The binder covers a patch of beta strands and adjoining loops on an (R)-specific enoyl-CoA hydratase from Alphaproteobacteria, a surface that mixes charged side chains with serines and nonpolar groups. The binder is an antibody Fv. Its residues are marked HC for the heavy chain or LC for the light chain, and unmarked residues belong to the target. Numbering runs sequentially along each chain, without an antibody numbering scheme.

Target sequence: MKNDNITKSFRDMSLGMSSNFERIVTEEHINLFSEVSGDKNPLHLDEDFAKKTIFEGRIAHGMLTASHISAAIVNFAGPGWIYINQSLKFRSPVRIGDRVDTYLEVDKLIPEKFLVQMSTVCSVDKTIIIEGSATIKSPVN

Starting design: VH: QVQLQESGAGLVKPSETLSLTCGVAGGSMGSKFWSWIRQPPGKGLEWIGEINHGGLTNYNPSLKSRVTISVDTSKSQFSLKLSSVTAADTAVYYCARRPIPSGSSSAFDYWGQGTLVTVSS VL: DIQMTQSPSILSASVGDRVTITCRASQSVGDDLAWYQQKPGKAPTLVIYDASKLGSGVPSRFSGTESGTEFTLTISSLQPDDFATYYCQQLAGIPFTFGQGTKLEIK

Folding the sequences together gives this model.
Amino acid sequence: MKNDNITKSFRDMSLGMSSNFERIVTEEHINLFSEVSGDKNPLHLDEDFAKKTIFEGRIAHGMLTASHISAAIVNFAGPGWIYINQSLKFRSPVRIGDRVDTYLEVDKLIPEKFLVQMSTVCSVDKTIIIEGSATIKSPVN
Amino acid sequence: QVQLQESGAGLVKPSETLSLTCGVAGGSMGSKFWSWIRQPPGKGLEWIGEINHGGLTNYNPSLKSRVTISVDTSKSQFSLKLSSVTAADTAVYYCARRPIPSGSSSAFDYWGQGTLVTVSS
Amino acid sequence: DIQMTQSPSILSASVGDRVTITCRASQSVGDDLAWYQQKPGKAPTLVIYDASKLGSGVPSRFSGTESGTEFTLTISSLQPDDFATYYCQQLAGIPFTFGQGTKLEIK
């Protein structure tokens, strides 16, 4: 894996700075996430089971999709920033083949603690699927 | 203090498009969801949909085929268009704000005063 | 859609009374539940968010509690300003749905 990111310092951060990260959710991703997480809910893995639910077919693990936020943060801030917390609300399902757009925006700076708070919103075709907020801490002053 | 105010025509003919604008004063539009909620006279409340300042939306599935919510951050405004209206769409229309979960989540914390829209021949 | 069922539909009470309004969700909503107060001709105003937290400027006589899918709004000592219609709302699932309302009237 090639590291193209240069790590931002806290001073490089300003209110309203934003980034977009995109990633397609694949059947392979769902299967791998089931193995690594242990979440084997048939809603994500068994099409016959999922067809009988209100979703009428398989959906991705909400937490698989949410994991894109972690990648988006590293892409935005660069390596070494410390992930402190994350809030998540799941609004809509993600299906195999969906392109998930993850939008980050800096909405608060806490200079005395070197913390940055940001909104973290995932969407598919401009429909919100996850809304939330993250706090990250600068690796350097 | 954030203040919201609805504006638009109060009378719309059947089959036409209802169009409203909400002006937002006293705060930025970022990191918030901006919503339309309606209340038929003497009845309860119905959530129509929401938009953030980047243009991402969620709509009530019962209305999705007829609803467009738009935002103009340069004017601190967001809008509602509801197409193909009938008498059932007569209601007081409110705009409202919902913070993203990092703040006062899971609630509409500021509401406009509401505007009555009547659908009549 | 998640259905929100309020009871009672109308509640008559006197100043000083302790009153309780309930709201039941058709499925789990966690703590994603709000209560609003609405006076005639006015917009709703936030009373409770996250099931139990007071909105800004809301008097401490208001409180909210949660047990499973049942939510309760309590006014510990009713004041004249509290006569209004109250709505619960879930924000756990799209569409965000409201209860049908409880009208709190002077006895």

Every structure here is modeled, and every verdict on binding is a prediction drawn from those models, not a measurement.

What happens when HC p.Asn52Leu in CDR-H2 is paired with HC p.Pro101Ala in CDR-H3? Predicted affinity rises, and this becomes the best design so far. HC Asn52 has no steady partner, whereas leucine rests against the nonpolar Val121. HC Pro101 only grazes Gly132, while alanine meets Lys89 and hydrogen bonds to Ser87 through its backbone. HC Ser31 also gains a bond to Ser119. Either change could be responsible.

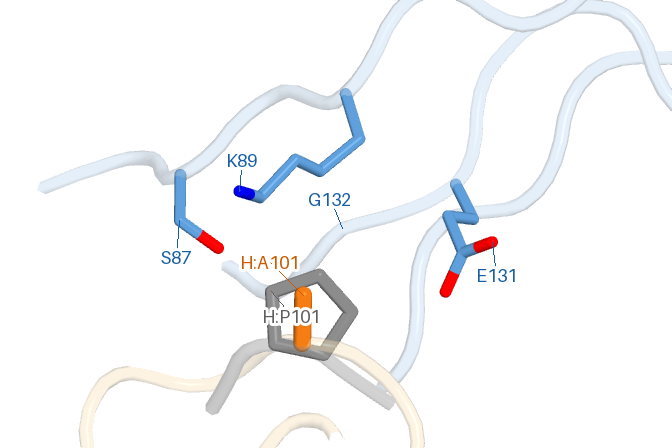
HC p.Pro101Ala is shown with Ser87, Lys89, Glu131 and Gly132, with the old side chain gray, the new one orange and target residues blue. Dashes in these pictures mark polar contacts in a single prediction; the text counts only contacts that most of the models share.

How does the reversal HC p.Ala101Pro fare alongside LC p.Ala92Ser in CDR-L3? The candidate is predicted to bind worse and is set aside. LC Ser92 gains a backbone hydrogen bond to Arg91, but proline gives up the Ser87 bond and the Lys89 packing. In this setting, those losses may outweigh the gain.

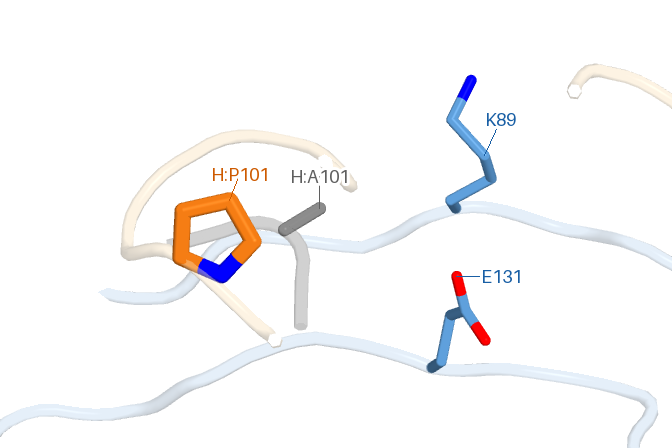
HC p.Ala101Pro is shown near Lys89 and Glu131.

What about HC p.Arg98Lys in CDR-H3 with LC p.Asp32Thr in CDR-L1? Predicted affinity falls sharply, so neither is kept. Beforehand, HC Arg98 forms a salt bridge with Glu131, and LC Asp32 forms one with Lys89. Threonine cannot supply the latter charge pair, but the model cannot place this candidate reliably, so its contacts offer no explanation.

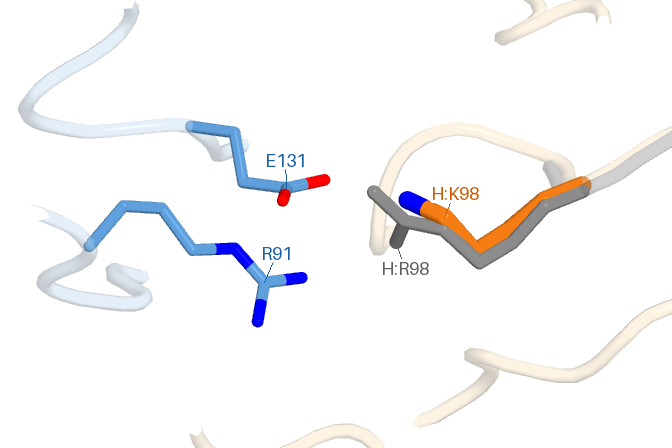
HC p.Arg98Lys appears beside Arg91 and Glu131.

Where do HC p.Gly30Lys in CDR-H1 and HC p.Thr57Glu in CDR-H2 lead? The calculation disfavors the pair, and it is dropped. Glycine only brushes Glu105, while lysine lies against it and bonds to the backbone of Gly16. HC position 57 holds Lys126 backbone to backbone with either side chain. The contacts do not explain the decline.

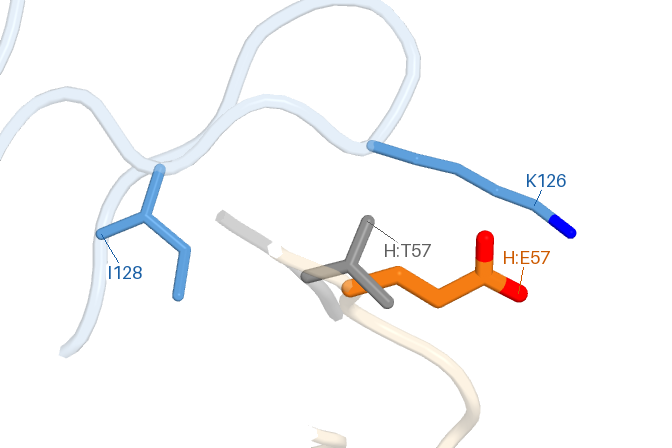
HC p.Thr57Glu is drawn with Lys126 and Ile128.

What follows from HC p.Gly54Ile in CDR-H2 together with LC p.Ala92Asp? Predicted affinity rises sharply, and both are carried forward. Where glycine has no lasting contact, isoleucine sets a nonpolar side chain against Tyr103. LC Asp92 replaces a faint touch on Arg91 with a backbone hydrogen bond, and its negative charge pairs with Lys89. Both suit their surroundings, though this candidate cannot divide the credit.

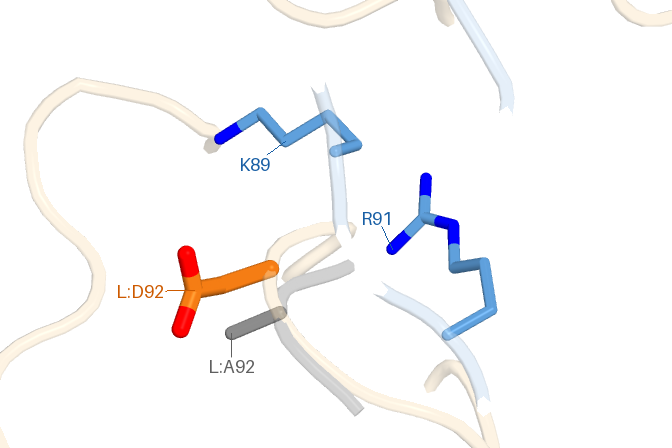
LC p.Ala92Asp is shown with Lys89 and Arg91.

What does HC p.Phe33Leu in CDR-H1 do alone? It is predicted to bind better and joins the best design so far. Phenylalanine presses on Ile128 and Glu131, which leucine scarcely reaches. Meanwhile, HC Leu52 gains contact with Tyr103, and HC Asn58 trades packing against Ile128 for a hydrogen bond to its backbone. The smaller side chain may let CDR-H2 settle more favorably.

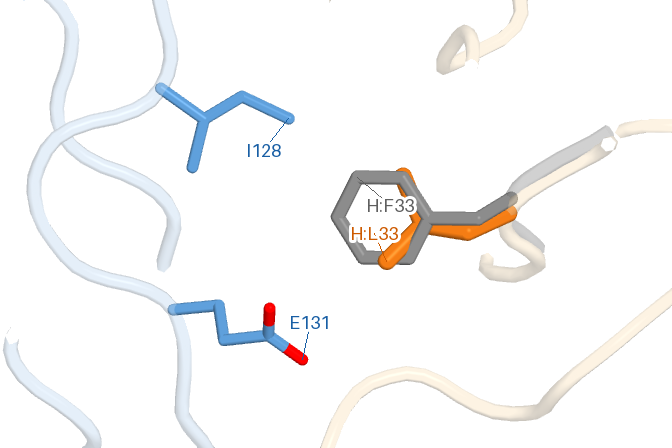
HC p.Phe33Leu appears with Ile128 and Glu131.

How does HC p.Ala101Pro behave by itself in this newer setting? Predicted affinity is about the same, and alanine stays. By now alanine lies against Glu131 and makes a backbone hydrogen bond to it. Proline keeps the packing and bonds to Ser87 instead, apparently an even exchange, so proline is not inherently harmful here.

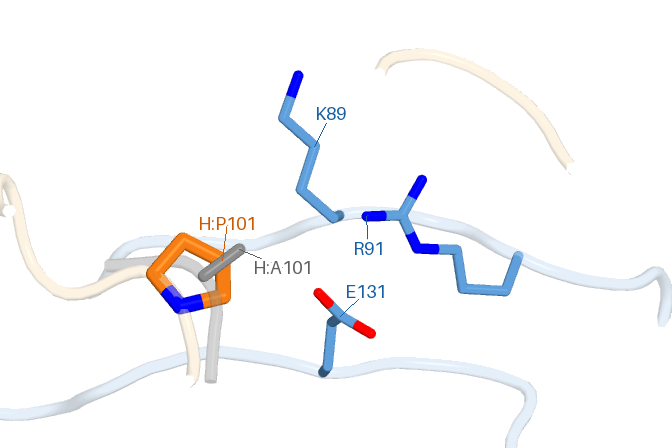
HC p.Ala101Pro is drawn near Lys89, Arg91 and Glu131.

And if LC p.Asp92Tyr swaps a charge for an aromatic ring? The prediction hardly moves, and aspartate is retained. Tyrosine loses the salt bridge and packing with Lys89 but preserves the backbone bond to Arg91. This salt bridge therefore seems dispensable, perhaps because LC Asp32 also pairs with Lys89.

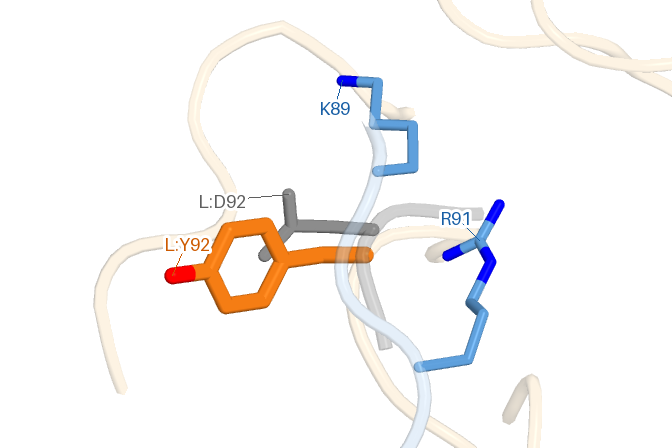
LC p.Asp92Tyr is shown beside Lys89 and Arg91.

What comes of combining HC p.Ile54Leu with LC p.Asp32Tyr? Predicted affinity falls, and both are discarded. Leucine still meets Tyr103, and tyrosine leans on Lys89 without the former salt bridge. New hydrogen bonds appear in CDR-H3 and CDR-L3, but HC Leu52 loses Tyr103 and HC Asn58 loses its bond to Ile128. The cost could lie in the missing charge, the altered CDR-H2 fit, or both.

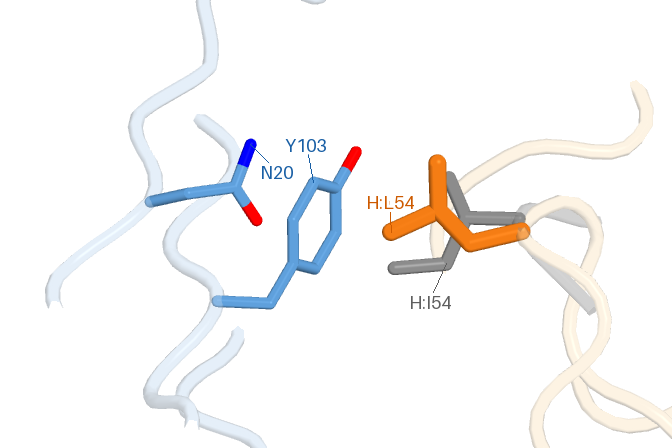
HC p.Ile54Leu appears with Asn20 and Tyr103.

How does CDR-H3 respond to HC p.Arg98Gly and HC p.Gly103Asp? This candidate is predicted to bind worse and is not adopted. Aspartate turns a glancing contact with Ser87 into packing and a hydrogen bond. Removing arginine relieves a close approach to the positive Arg91, but it also removes the Glu131 salt bridge, and HC Ile100 comes away from Gly132. The losses plausibly dominate.

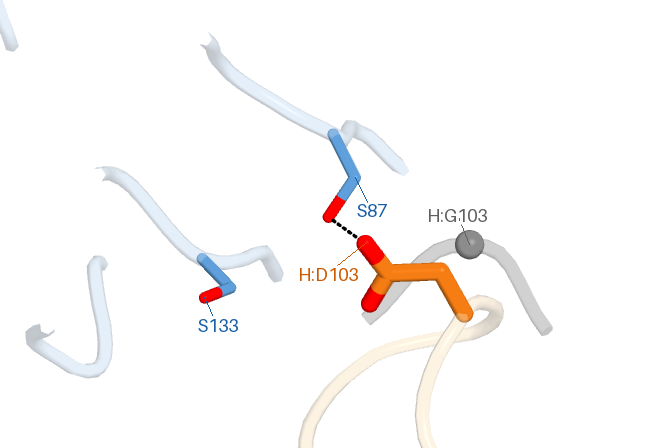
HC p.Gly103Asp is drawn with Ser87 and Ser133.

What if HC p.Leu33Gly shrinks that position further? The calculation strongly disfavors it, so leucine remains. The light contacts with Ile128 and Glu131 vanish, HC Leu52 exchanges Tyr103 for Ile128, HC Asn58 loses its Ile128 bond, and HC Ile100 leaves Gly132. Although leucine hardly touches the target, its bulk may support the neighboring loops.

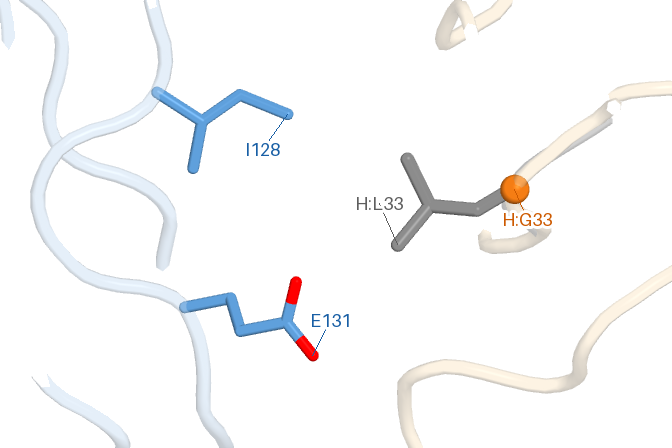
HC p.Leu33Gly is shown near Ile128 and Glu131.

What is the effect of adding rings through HC p.Gly30His and, in CDR-H3, HC p.Ser102Tyr? Predicted binding is essentially unchanged, and neither is taken up. Histidine packs and hydrogen bonds with Glu105, which glycine only skims, while tyrosine, like serine, makes little contact with Ser87. Possibly offsetting the gain, HC Ser31 and HC Ala101 lose backbone bonds and HC Leu52 loses Tyr103.

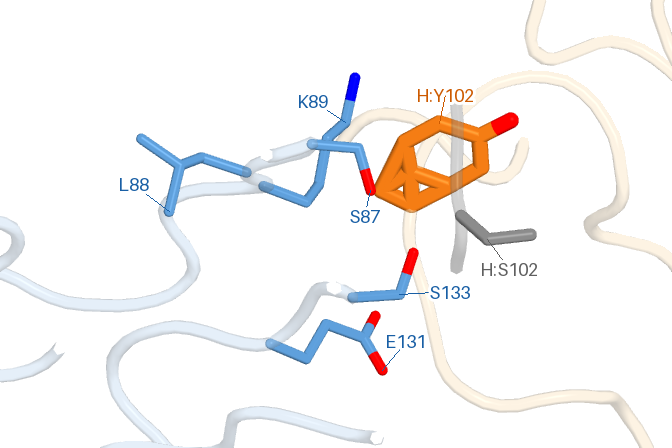
HC p.Ser102Tyr appears among Ser87, Leu88, Lys89, Glu131 and Ser133.

How does HC p.Arg98Lys do when its partner is HC p.Ser102Asn? Predicted affinity holds level, leaving the best design so far in place. Like arginine, lysine bridges to Glu131 while sitting near Arg91, and asparagine firms up a marginal Ser133 contact with a hydrogen bond. Lysine can evidently serve here, which casts suspicion on LC p.Asp32Thr in the earlier sharp fall, although the surrounding design differs.

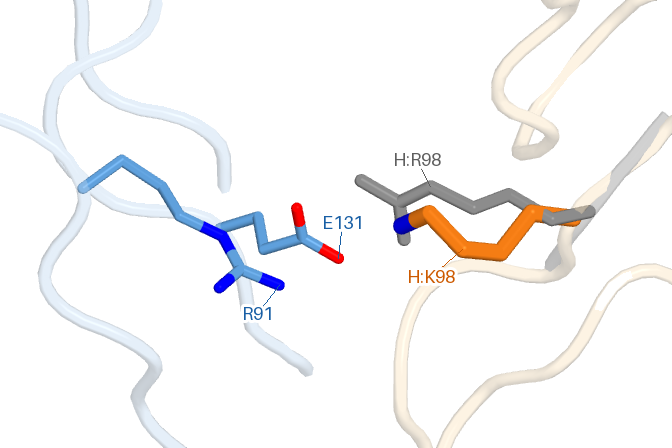
HC p.Arg98Lys is drawn with Arg91 and Glu131.

What does HC p.Ile100Asp bring to CDR-H3? Predicted affinity falls, and isoleucine is kept. Isoleucine covers Glu131 and Gly132, whereas aspartate only just reaches Glu131. HC Ser31 and HC Ala101 lose backbone bonds, and HC Leu52 parts from Tyr103. A short, negative side chain probably packs poorly here and may be repelled by Glu131.

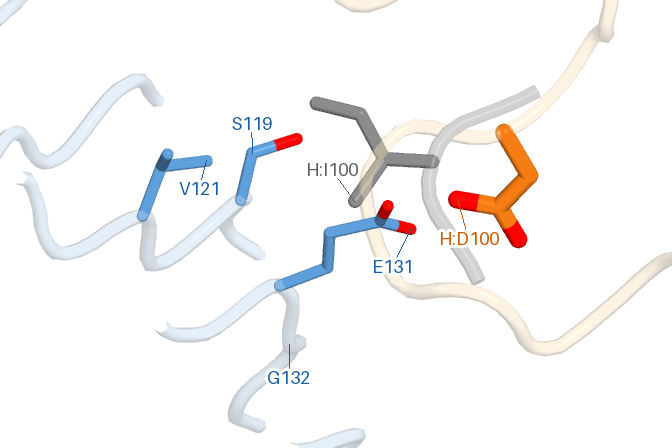
HC p.Ile100Asp is shown with Ser119, Val121, Glu131 and Gly132.

How does an aromatic side chain fare in HC p.Ile54Phe? The candidate is predicted to bind far worse and is rejected. Phenylalanine still contacts Tyr103, but HC Leu52 loses its packing on that residue and HC His53 loses its hydrogen bond to it. The larger ring seems to disturb its neighbors more than new CDR-H3 contacts with Val121 and Ser87 can repay.

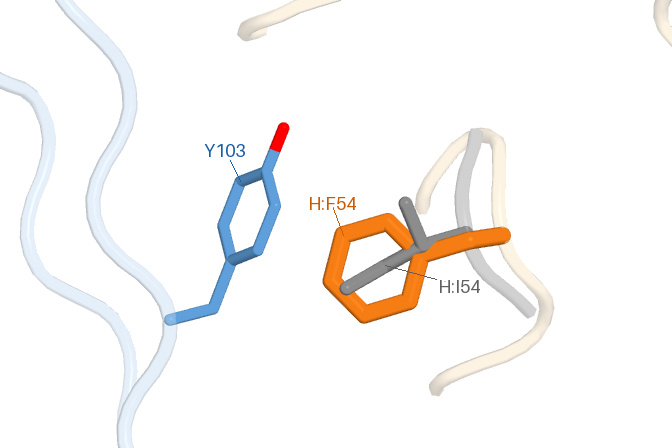
HC p.Ile54Phe appears beside Tyr103.

What about HC p.Ile54Leu alone, which alters shape at the same size? It is disfavored by the calculation, so isoleucine stays. Both isomers touch Tyr103, yet with leucine the links from HC Leu52 to Tyr103, HC Asn58 to Ile128 and the HC Ser31 backbone to Glu105 disappear. Isoleucine's branch close to the backbone may fit the loop better. This change could also account for the decline when it accompanies LC p.Asp32Tyr.

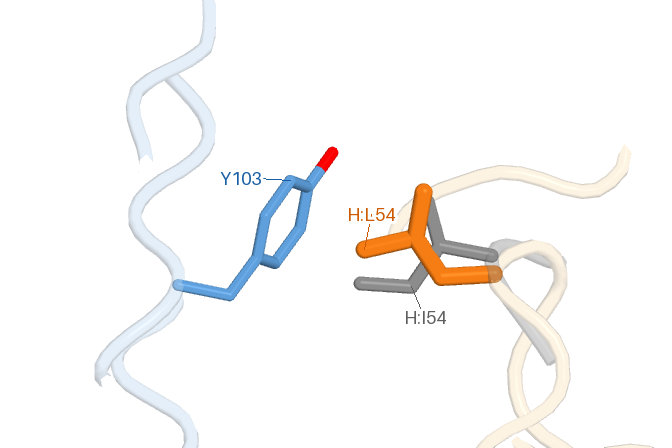
HC p.Ile54Leu is drawn next to Tyr103.

What happens next door in CDR-H2 with HC p.His53Asn? Predicted affinity stays about where it is, and histidine is retained. Histidine packs and hydrogen bonds with Tyr103, while asparagine bonds to Glu105 instead. That new partner, with added contacts from HC Ser31 to Asp107 and HC Gly103 to Ser87, may balance the loss.

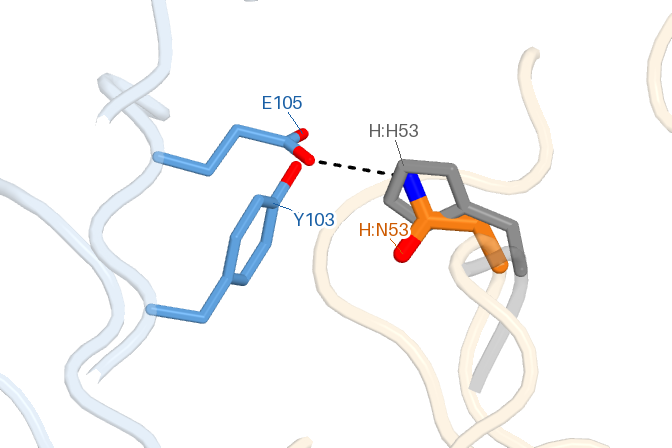
HC p.His53Asn is shown with Tyr103 and Glu105.

The best design overall carries HC p.Phe33Leu, HC p.Asn52Leu, HC p.Gly54Ile, HC p.Pro101Ala and LC p.Ala92Asp. It is predicted to bind far better than the starting design, and its interface is modeled with confidence.

Final design: VH: QVQLQESGAGLVKPSETLSLTCGVAGGSMGSKLWSWIRQPPGKGLEWIGEILHIGLTNYNPSLKSRVTISVDTSKSQFSLKLSSVTAADTAVYYCARRPIASGSSSAFDYWGQGTLVTVSS VL: DIQMTQSPSILSASVGDRVTITCRASQSVGDDLAWYQQKPGKAPTLVIYDASKLGSGVPSRFSGTESGTEFTLTISSLQPDDFATYYCQQLDGIPFTFGQGTKLEIK

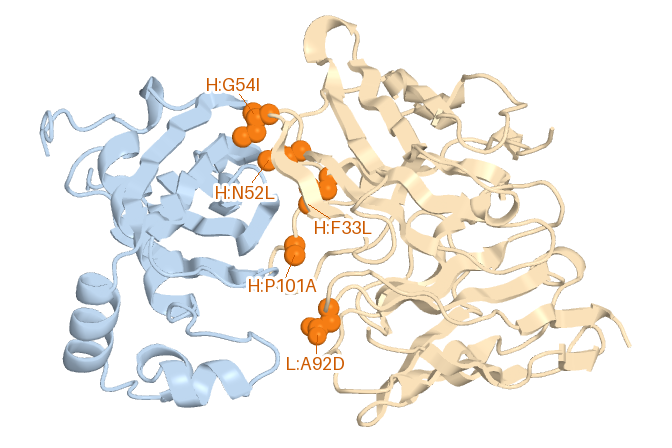
The final complex shows the target in pale blue and the binder in pale orange, with side chains that differ from the start as orange spheres.

Against this target, the predictions favor a closely fitted, largely nonpolar CDR-H2. HC Leu52 lies on Tyr103 and Val121, HC Ile54 on Tyr103, and HC Leu56 across Ser123, Lys126 and Ile128. Hydrogen bonds border this patch, from HC Thr57 and HC Asn58 to the target backbone and from HC Ser31 to Glu105 and Ser119. HC position 53 accepts either histidine or asparagine, and at HC position 33 the medium-sized leucine does best of the three residues compared.

On the charged part of the site, the calculation favors a positive side chain at HC position 98 facing Glu131, with nonpolar HC Ile100 packed alongside. LC Asp32 pairs with Lys89 and seems worth preserving, though it is never changed alone. Arg91 is held by packing from LC Ile94 and LC Phe96 and by backbone bonds from LC positions 91 and 92, where the charge of LC Asp92 appears optional.

The predictions argue against glycine at HC position 33, leucine or phenylalanine at HC position 54, aspartate at HC position 100 and, less directly, losing the charge at HC position 98. They favor side chains that fit while leaving their neighbors' contacts intact over those that merely add a contact of their own.